Designing an antibody against an Enterobacter HEAT repeat protein

The target is a HEAT repeat domain-containing protein from Enterobacter, and the sequence here may be just one domain of it.

Target sequence: MEILMEHDVVTRLIELTRKSDNRIAVSAIYALGEGAPTTREVIARLLELTNKADPELAAASASALGRIFRRR

The binder is an antibody Fv, with heavy (HC) and light (LC) chains, each numbered sequentially.

Starting sequences: VH: QVQLQESGPGLVAPSQSLSITCTVSGFSLTFYDVNWVRQPPGKGLEWLGMIFSRGSTYYNSALKSRLSISKDNSKSQVFLKMNSLHTDDTARYYCAREDRMSLDYWGQGTTLTVSS VL: DIVLTQSPASLSASVGETVTITCRASGNVGIVLAWYQQKQGKSPQLLVYSASRLEDGVPSRFSGSGSGTQYSLKINSLQPEDFGSYYCQHATYDTTTFGGGTKLEIK

In silico complex, binder last:
């Protein structure tokens, strides 16, 4: 079993992905990819972000999904 | 090794309540979501609800008014309660661990019969 | 809510044959689709997650495919141990839905 992010940290990072400032949102997306568990809350948010019209958020989210599944 | 084991009353009268305990081992409830699924005899799988690792719960909308899911992380137990039982609630009840939006480990299930 | 419709409801096939079971979704489910096998009297077992990824320990004769609203589970070279029921499943962040199932009988 891997050492994974605490749920309150995951919750905060998911909240930050909703910020209008892309510097904040993208950083939160990458952090989720680095350490978040593969729970539906995380995966569903990242998948939603890949469908955003904003290409910066979509690209970051695709990268985070690739990284989170590679850790498995 | 990941295991889940359901324990319930077996036989219950109509209008009473069901309580089933899912005891897990080999993983922490603080990192994994758990789902409840039932299967009436000879029929398909029906999702009942889930509890997130962080404690939030969601339910099948058709059954929501009768269901309650809770857990005790320190005891590695998840609880399902269902009120106002009908004979239609006769089924095998499963708990299952979720990972990758899929149910990767299932308990053996426990049979509930609702009968006078 | 998304409804998953499986077809056929049942089928029979011989050992060595290739079969395909389908799952149609009432709306776009993307890659969030899983397949389960349930042998008689046993708990379901995960076969495929994320539409096409094979769970560890599942024989390579199983494969999943599809996108959007149309998904398939293919079983190449059927073995006697493959008979049973098969279910597709979708999830959102707050909902999980199963298909109605497909019963596979070996001739």
């Amino acid at each position: 079993m891997e050492i994974l992010m605490e749920h309150d940290v995951v919750t905060r990072l998911i909240e930050l992905t909703r910020k209008s400032d892309n510097r904040i949102a993208v950083s939160a997306i990458y952090a989720l990819g680095e350490g978040a568990p593969t729970t539906r809350e995380v995966i569903a948010r990242l998948l939603e972000l890949t469908n955003k019209a904003d290409p910066e958020l979509a690209a970051a989210s695709a990268s985070a999904l690739g990284r989170i599944f590679r850790r498995r | 090794q990941v295991q889940l084991q359901e324990s319930g009353p077996g036989l219950v009268a109509p209008s009473q309540s069901l309580s089933i305990t899912c005891t897990v081992s080999g993983f922490s409830l603080t990192f994994y979501d758990v789902n409840w699924v039932r299967q009436p005899p000879g029929k398909g799988l029906e999702w009942l609800g889930m509890i997130f690792s962080r404690g939030s719960t969601y339910y099948n909308s058709a059954l929501k008014s009768r269901l309650s899911i809770s857990k005790d992380n320190s005891k590695s137990q998840v609880f399902l309660k269902m009120n106002s039982l009908h004979t239609d609630d006769t089924a095998r009840y499963y708990c299952a661990r979720e990972d990758r939006m899929s149910l990767d480990y299932w308990g053996q299930g426990t049979t509930l019969t609702v009968s006078s | 809510d998304i409804v998953l419709t499986q077809s056929p409801a049942s089928l029979s096939a011989s050992v060595g044959e290739t079969v395909t079971i389908t799952c149609r979704a009432s709306g776009n489910v993307g890659i969030v689709l899983a397949w389960y096998q349930q042998k008689q009297g046993k708990s379901p077992q995960l076969l495929v997650y994320s539409a096409s990824r094979l769970e560890d320990g599942v024989p390579s004769r199983f494969s999943g495919s599809g996108s959007g609203t149309q998904y398939s589970l293919k079983i190449n070279s059927l073995q006697p141990e493959d008979f049973g029921s098969y279910y597709c499943q979708h999830a959102t962040y707050d909902t999980t839905t199963f298909g109605g199932g497909t019963k596979l009988e070996i001739k």

The target site includes the helical residues His7, Arg40, Glu41, Ile43, Ala44, Leu47 and Phe69, and the loop residues Leu4, Pro37, Thr38, Thr39 and Arg72. Below, antibody residues carry HC or LC, and unlabelled residues belong to the target.

All structures and outcomes here come from computed interface predictions, not from binding measurements. Each mutant is compared with its parent, the best design up to that point.

1. What does HC D99S do? HC Asp99, in CDR-H3, hydrogen-bonds to Thr38 and forms a salt bridge with Arg72. Result: The predicted effect is positive, and this mutant becomes the parent. Serine keeps the Thr38 bond but gives up the salt bridge, and HC Asn35 loses a hydrogen bond to Arg40. Meanwhile HC Arg100 gains contact with Thr38 and the Ile68 backbone, and LC Arg53 meets Phe69. The smaller side chain may let the loop settle more closely.

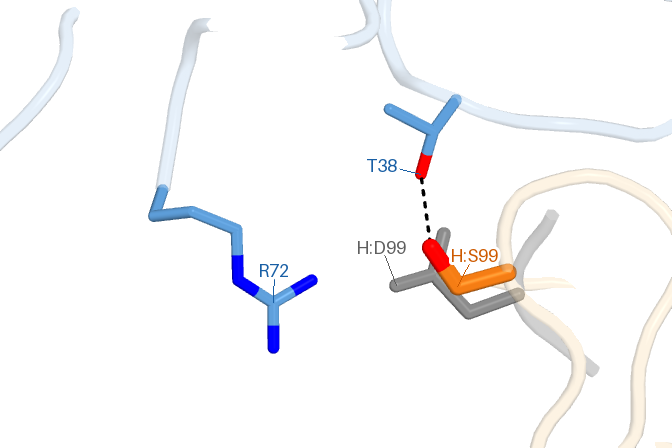
HC D99S near Thr38 and Arg72, with the old side chain in gray, the new one in orange and target residues in blue. These views use one predicted model apiece and draw its polar contacts as dashes; the discussion ignores those that don't recur across predictions.

2. How does LC A91R fare? LC Ala91, in CDR-L3, only grazes Arg40. Result: The substitution is strongly disfavored by the calculation and is dropped. The complex cannot be placed with confidence, so new contacts are unknown. A long, positive side chain plausibly crowds and repels Arg40.

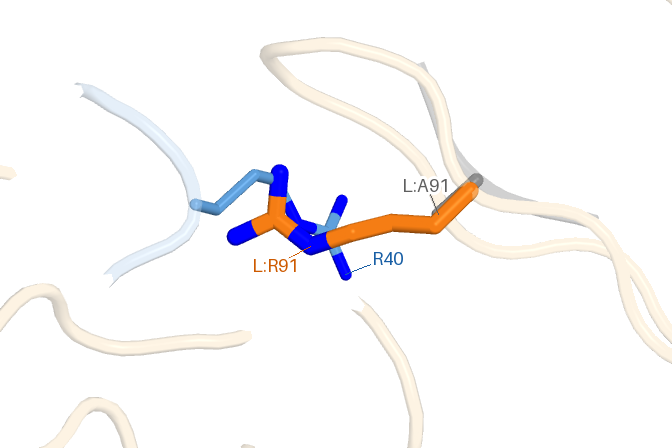
LC A91R laid onto the parent's pose, beside Arg40.

3. What follows from LC Y93W? LC Tyr93, in CDR-L3, lies against Glu41 and Ala44. Result: Predicted affinity falls, so the parent stays. Tryptophan loses Glu41 and merely brushes Arg40 and Ala44. Its larger ring system probably fits this helix surface less well.

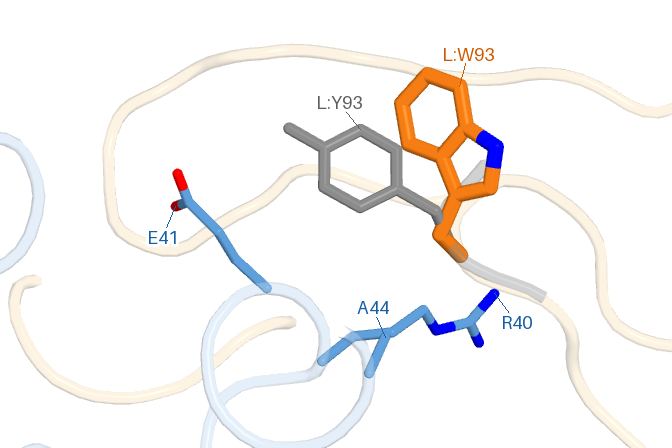
LC Y93W with Arg40, Glu41 and Ala44.

4. What happens with HC R54L? HC Arg54, in CDR-H2, rests against His7 and Glu41 and forms a salt bridge with the latter. Result: The predicted effect is negative, and arginine is retained. Leucine still touches His7 but no longer engages Glu41. Losing the charge pair is the likely cost.

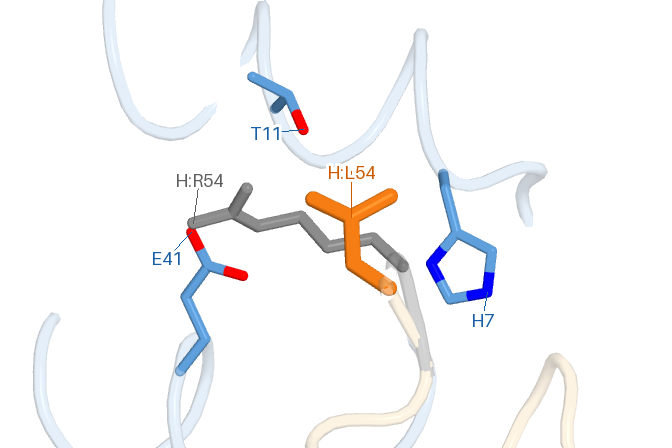
HC R54L with His7, Thr11 and Glu41.

5. How do HC E98D and LC Y93R act together? HC Glu98, in CDR-H3, lies against Arg40 in a salt bridge, while LC Tyr93 contacts Glu41 and Ala44. Result: Predicted affinity rises, and both substitutions enter the parent. The shorter HC Asp98 preserves the Arg40 contacts. LC Arg93 still touches Ala44 and adds a salt bridge with Glu41. That added charge pair could explain the gain, but neither substitution is tested alone, so credit cannot be assigned.

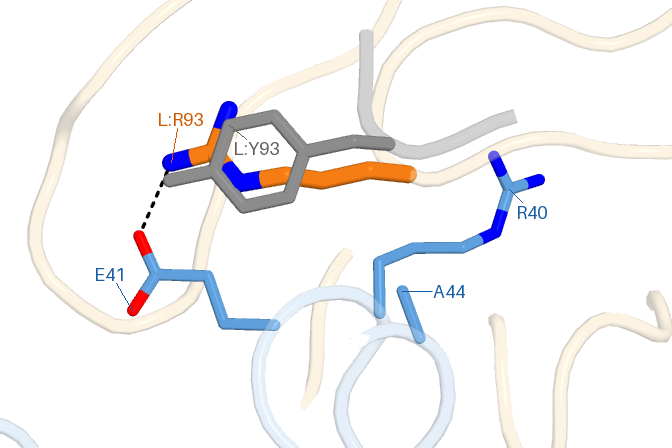
LC Y93R with Arg40, Glu41 and Ala44.

6. What about HC S99T with LC T96V? HC Ser99 hydrogen-bonds to Thr38, and LC Thr96, in CDR-L3, hydrogen-bonds to Arg40. Result: Predicted affinity falls sharply, and neither is kept. HC Thr99 maintains the Thr38 bond, but LC Val96 has no hydroxyl and hardly reaches Arg40. HC Asp98 also loses its close packing with Arg40. Weaker support for that arginine may contribute, though this mutant cannot separate the two substitutions.

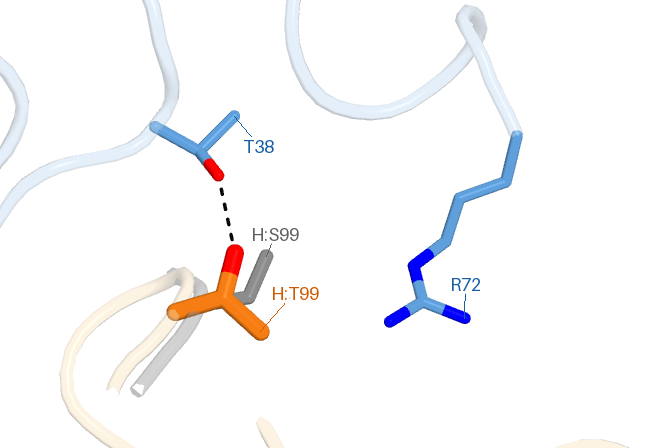
HC S99T with Thr38 and Arg72.

7. What is the effect of HC S99R? The parent's serine makes its hydrogen bond with Thr38. Result: The calculation disfavors this mutant, so serine remains. Arginine bonds to the Arg72 backbone instead of Thr38, and neighboring HC Arg100 loses its contacts with Ile68 and Arg72. The longer side chain appears to unsettle the loop.

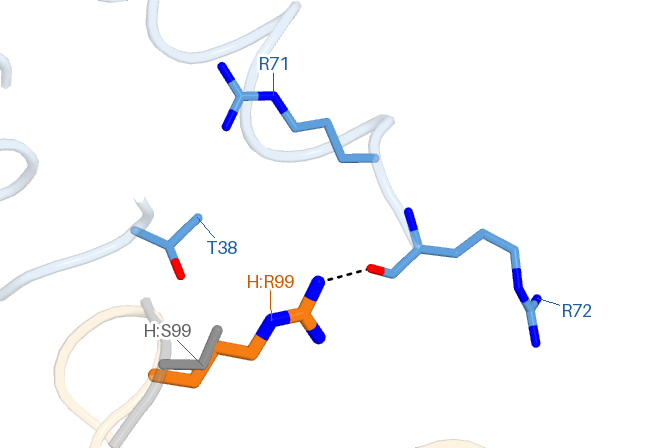
HC S99R with Thr38, Arg71 and Arg72.

8. How does LC R53I compare? LC Arg53, in CDR-L2, leans on Phe69. Result: Predicted affinity is essentially unchanged, and the parent stands. Isoleucine also meets Phe69, while framework residue LC Tyr49 gains a hydrogen bond to Arg72. The ring seems to accept either side chain, suggesting that charge matters little here.

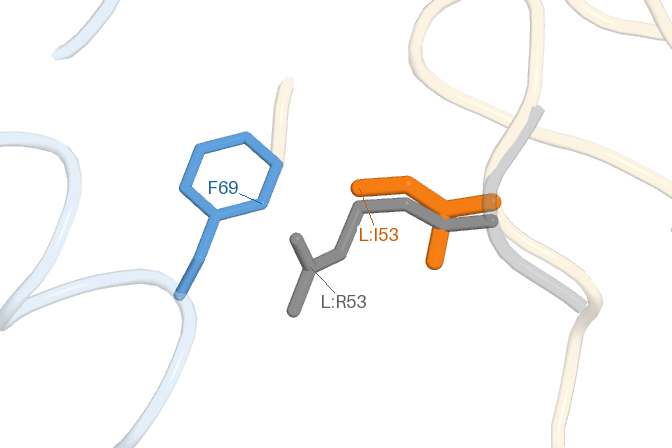
LC R53I beside Phe69.

9. What does HC F31Y bring? HC Phe31, in CDR-H1, sits against Leu4 and Pro37. Result: The predicted effect is neutral, and the substitution is not carried forward. Tyrosine keeps the same partners, so the ring probably matters more than the hydroxyl. A salt bridge appears elsewhere, between LC Asp56 and Arg72, without a clear benefit.

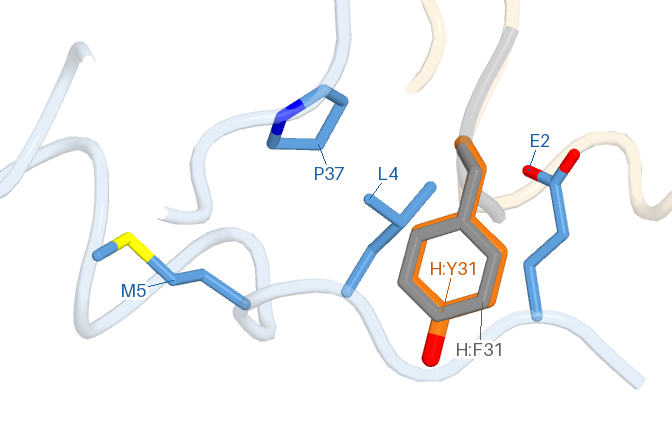
HC F31Y with Glu2, Leu4, Met5 and Pro37.

10. What does HC S99T do alone? Again the starting point is a serine hydrogen-bonded to Thr38. Result: The predicted effect is negative, and the mutant is set aside. Threonine keeps the bond, so the contacts do not explain the decline, though its extra methyl group may be awkward in this loop. Mutant 6 has the same parent and fares much worse, suggesting that LC T96V adds a penalty of its own.

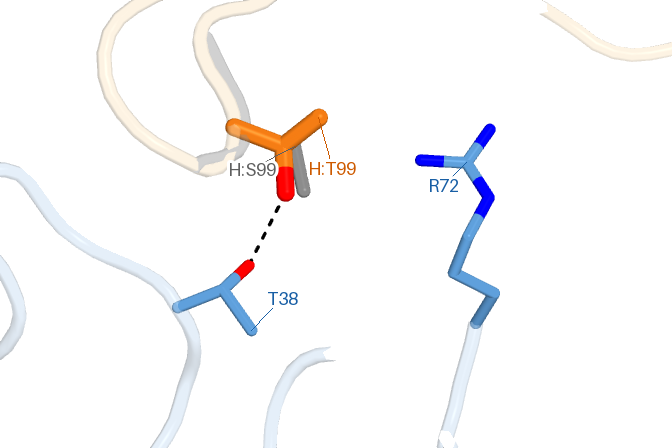
HC S99T as a single substitution, with Thr38 and Arg72.

11. What comes of HC D33K with HC F52I? HC Asp33, in CDR-H1, touches Thr39 and hydrogen-bonds to the Arg40 backbone. HC Phe52, in CDR-H2, lies against Arg40 and Glu41. Result: The pair is heavily disfavored by the calculation and is discarded. No reliable binding arrangement emerges. Reversing a charge near Arg40 and removing an aromatic ring could each be responsible.

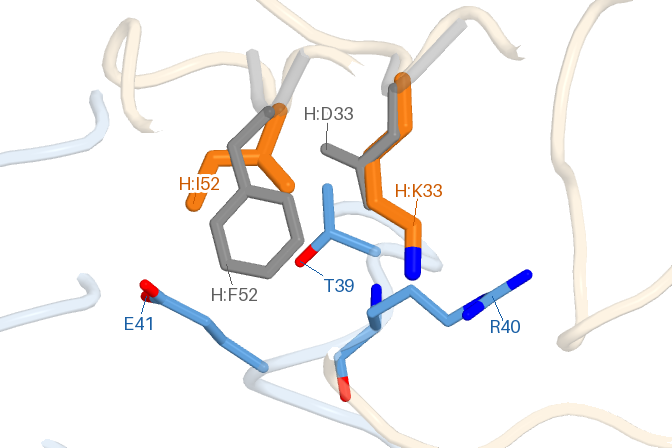
HC D33K and HC F52I laid onto the parent's pose, with Thr39, Arg40 and Glu41.

12. How does HC R100T fare? HC Arg100, in CDR-H3, makes a backbone-to-backbone hydrogen bond with Thr38 and also bonds to the Ile68 backbone. It touches Thr38, Ile68, Phe69 and the like-charged Arg72. Result: The calculation favors this mutant, which becomes the parent. Threonine gives up Ile68 but keeps the Thr38 backbone bond and the other packing contacts. It now hydrogen-bonds to Arg72, as does LC Tyr49. Exchanging charge repulsion for hydrogen bonding likely accounts for the gain.

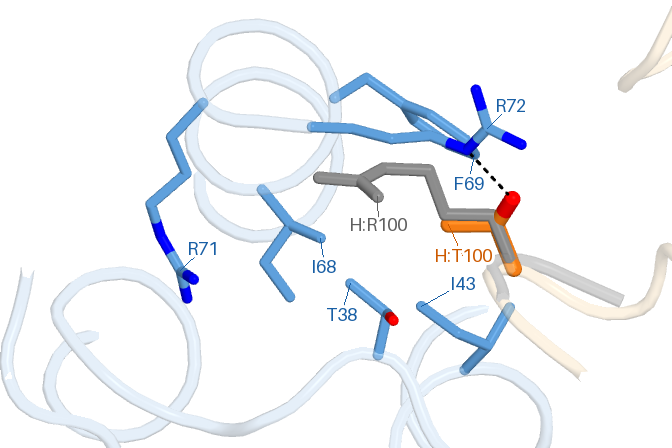
HC R100T with Thr38, Ile43, Ile68, Phe69, Arg71 and Arg72.

13. What happens with HC S99W? HC Ser99 still hydrogen-bonds to Thr38 in this parent. Result: The predicted effect is strongly negative, so serine stays. Tryptophan bonds to Thr38 and spreads across Thr38, Phe69 and Arg72. However, Arg72 loses its hydrogen bonds with HC Thr100 and LC Tyr49, instead pairing with HC Asp104 and lying near the positive HC Arg97. The bulky ring seems to displace better interactions than it supplies.

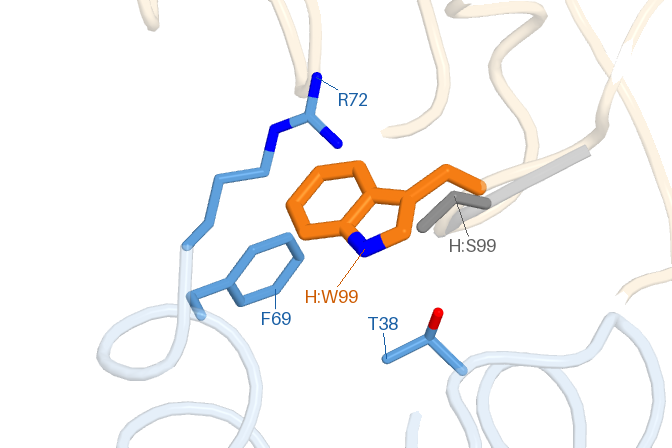
HC S99W with Thr38, Phe69 and Arg72.

14. What follows from HC D104N? HC Asp104, in CDR-H3, has only marginal contact with Arg72. Result: Predicted affinity holds about level, and the parent is kept. Asparagine is similarly peripheral, suggesting that this charge contributes little. Elsewhere, HC Ser102 gains a hydrogen bond to Arg72 and LC Ile31 reaches Phe69, with no evident advantage.

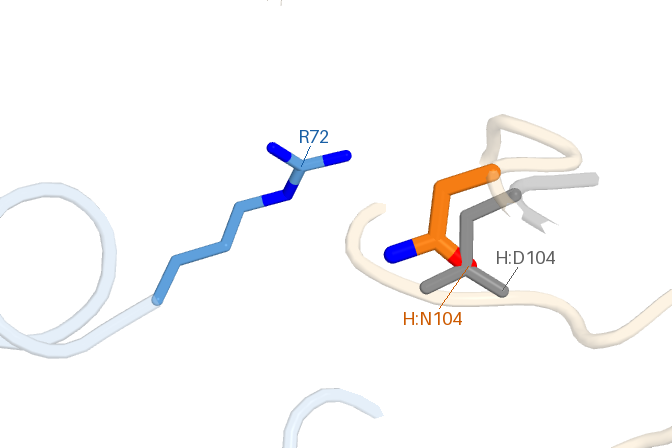
HC D104N near Arg72.

15. What is the effect of LC S50T? LC Ser50, in CDR-L2, just skims Phe69. Result: The calculation shows no clear preference, and the substitution is not adopted. Threonine sits more fully against the ring, but the added contact is apparently too modest to matter.

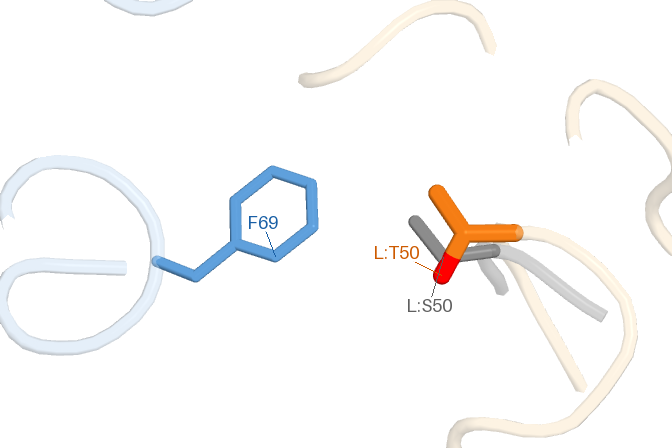
LC S50T beside Phe69.

The best design overall is mutant 12, carrying HC E98D, HC D99S, HC R100T and LC Y93R. The calculation favors it by a large margin over the start and models its interface confidently.

Final sequences: VH: QVQLQESGPGLVAPSQSLSITCTVSGFSLTFYDVNWVRQPPGKGLEWLGMIFSRGSTYYNSALKSRLSISKDNSKSQVFLKMNSLHTDDTARYYCARDSTMSLDYWGQGTTLTVSS VL: DIVLTQSPASLSASVGETVTITCRASGNVGIVLAWYQQKQGKSPQLLVYSASRLEDGVPSRFSGSGSGTQYSLKINSLQPEDFGSYYCQHATRDTTTFGGGTKLEIK

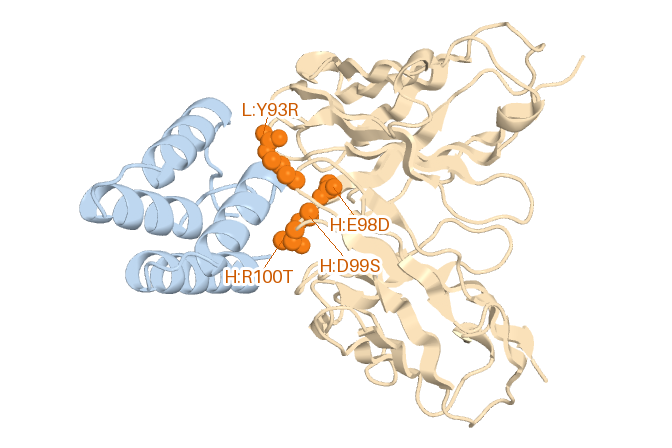
The final complex, with the target in pale blue, the antibody in pale orange and side chains that differ from the start as orange spheres.

What does this target want from a binder? The predictions favor surrounding Arg40 with acidic and polar partners: HC Asp98 for a salt bridge, the LC Thr96 hydroxyl, and the backbones of LC Thr92 and LC Thr95. HC Asp33 holds its backbone, while HC Met50, HC Phe52 and HC Met101 pack around it. Glu41 is best served by positive side chains, here HC Arg54 and LC Arg93.

Near Thr38 and Arg72, the predictions favor small hydroxyl-bearing residues, serine at HC 99 and threonine at HC 100, with LC Tyr49 and LC Glu55 also engaging Arg72. The contacts with Leu4 and Phe69 are more tolerant, accepting either aromatic residue tried at HC 31 and the changes at LC 50 and LC 53.

The predictions argue against anything larger than serine at HC 99, tryptophan at LC 93, and removing the charge at HC 54. Take particular care around Arg40, where every mutant that introduces a positive charge at LC 91 or HC 33, or removes the LC 96 hydroxyl, is strongly disfavored.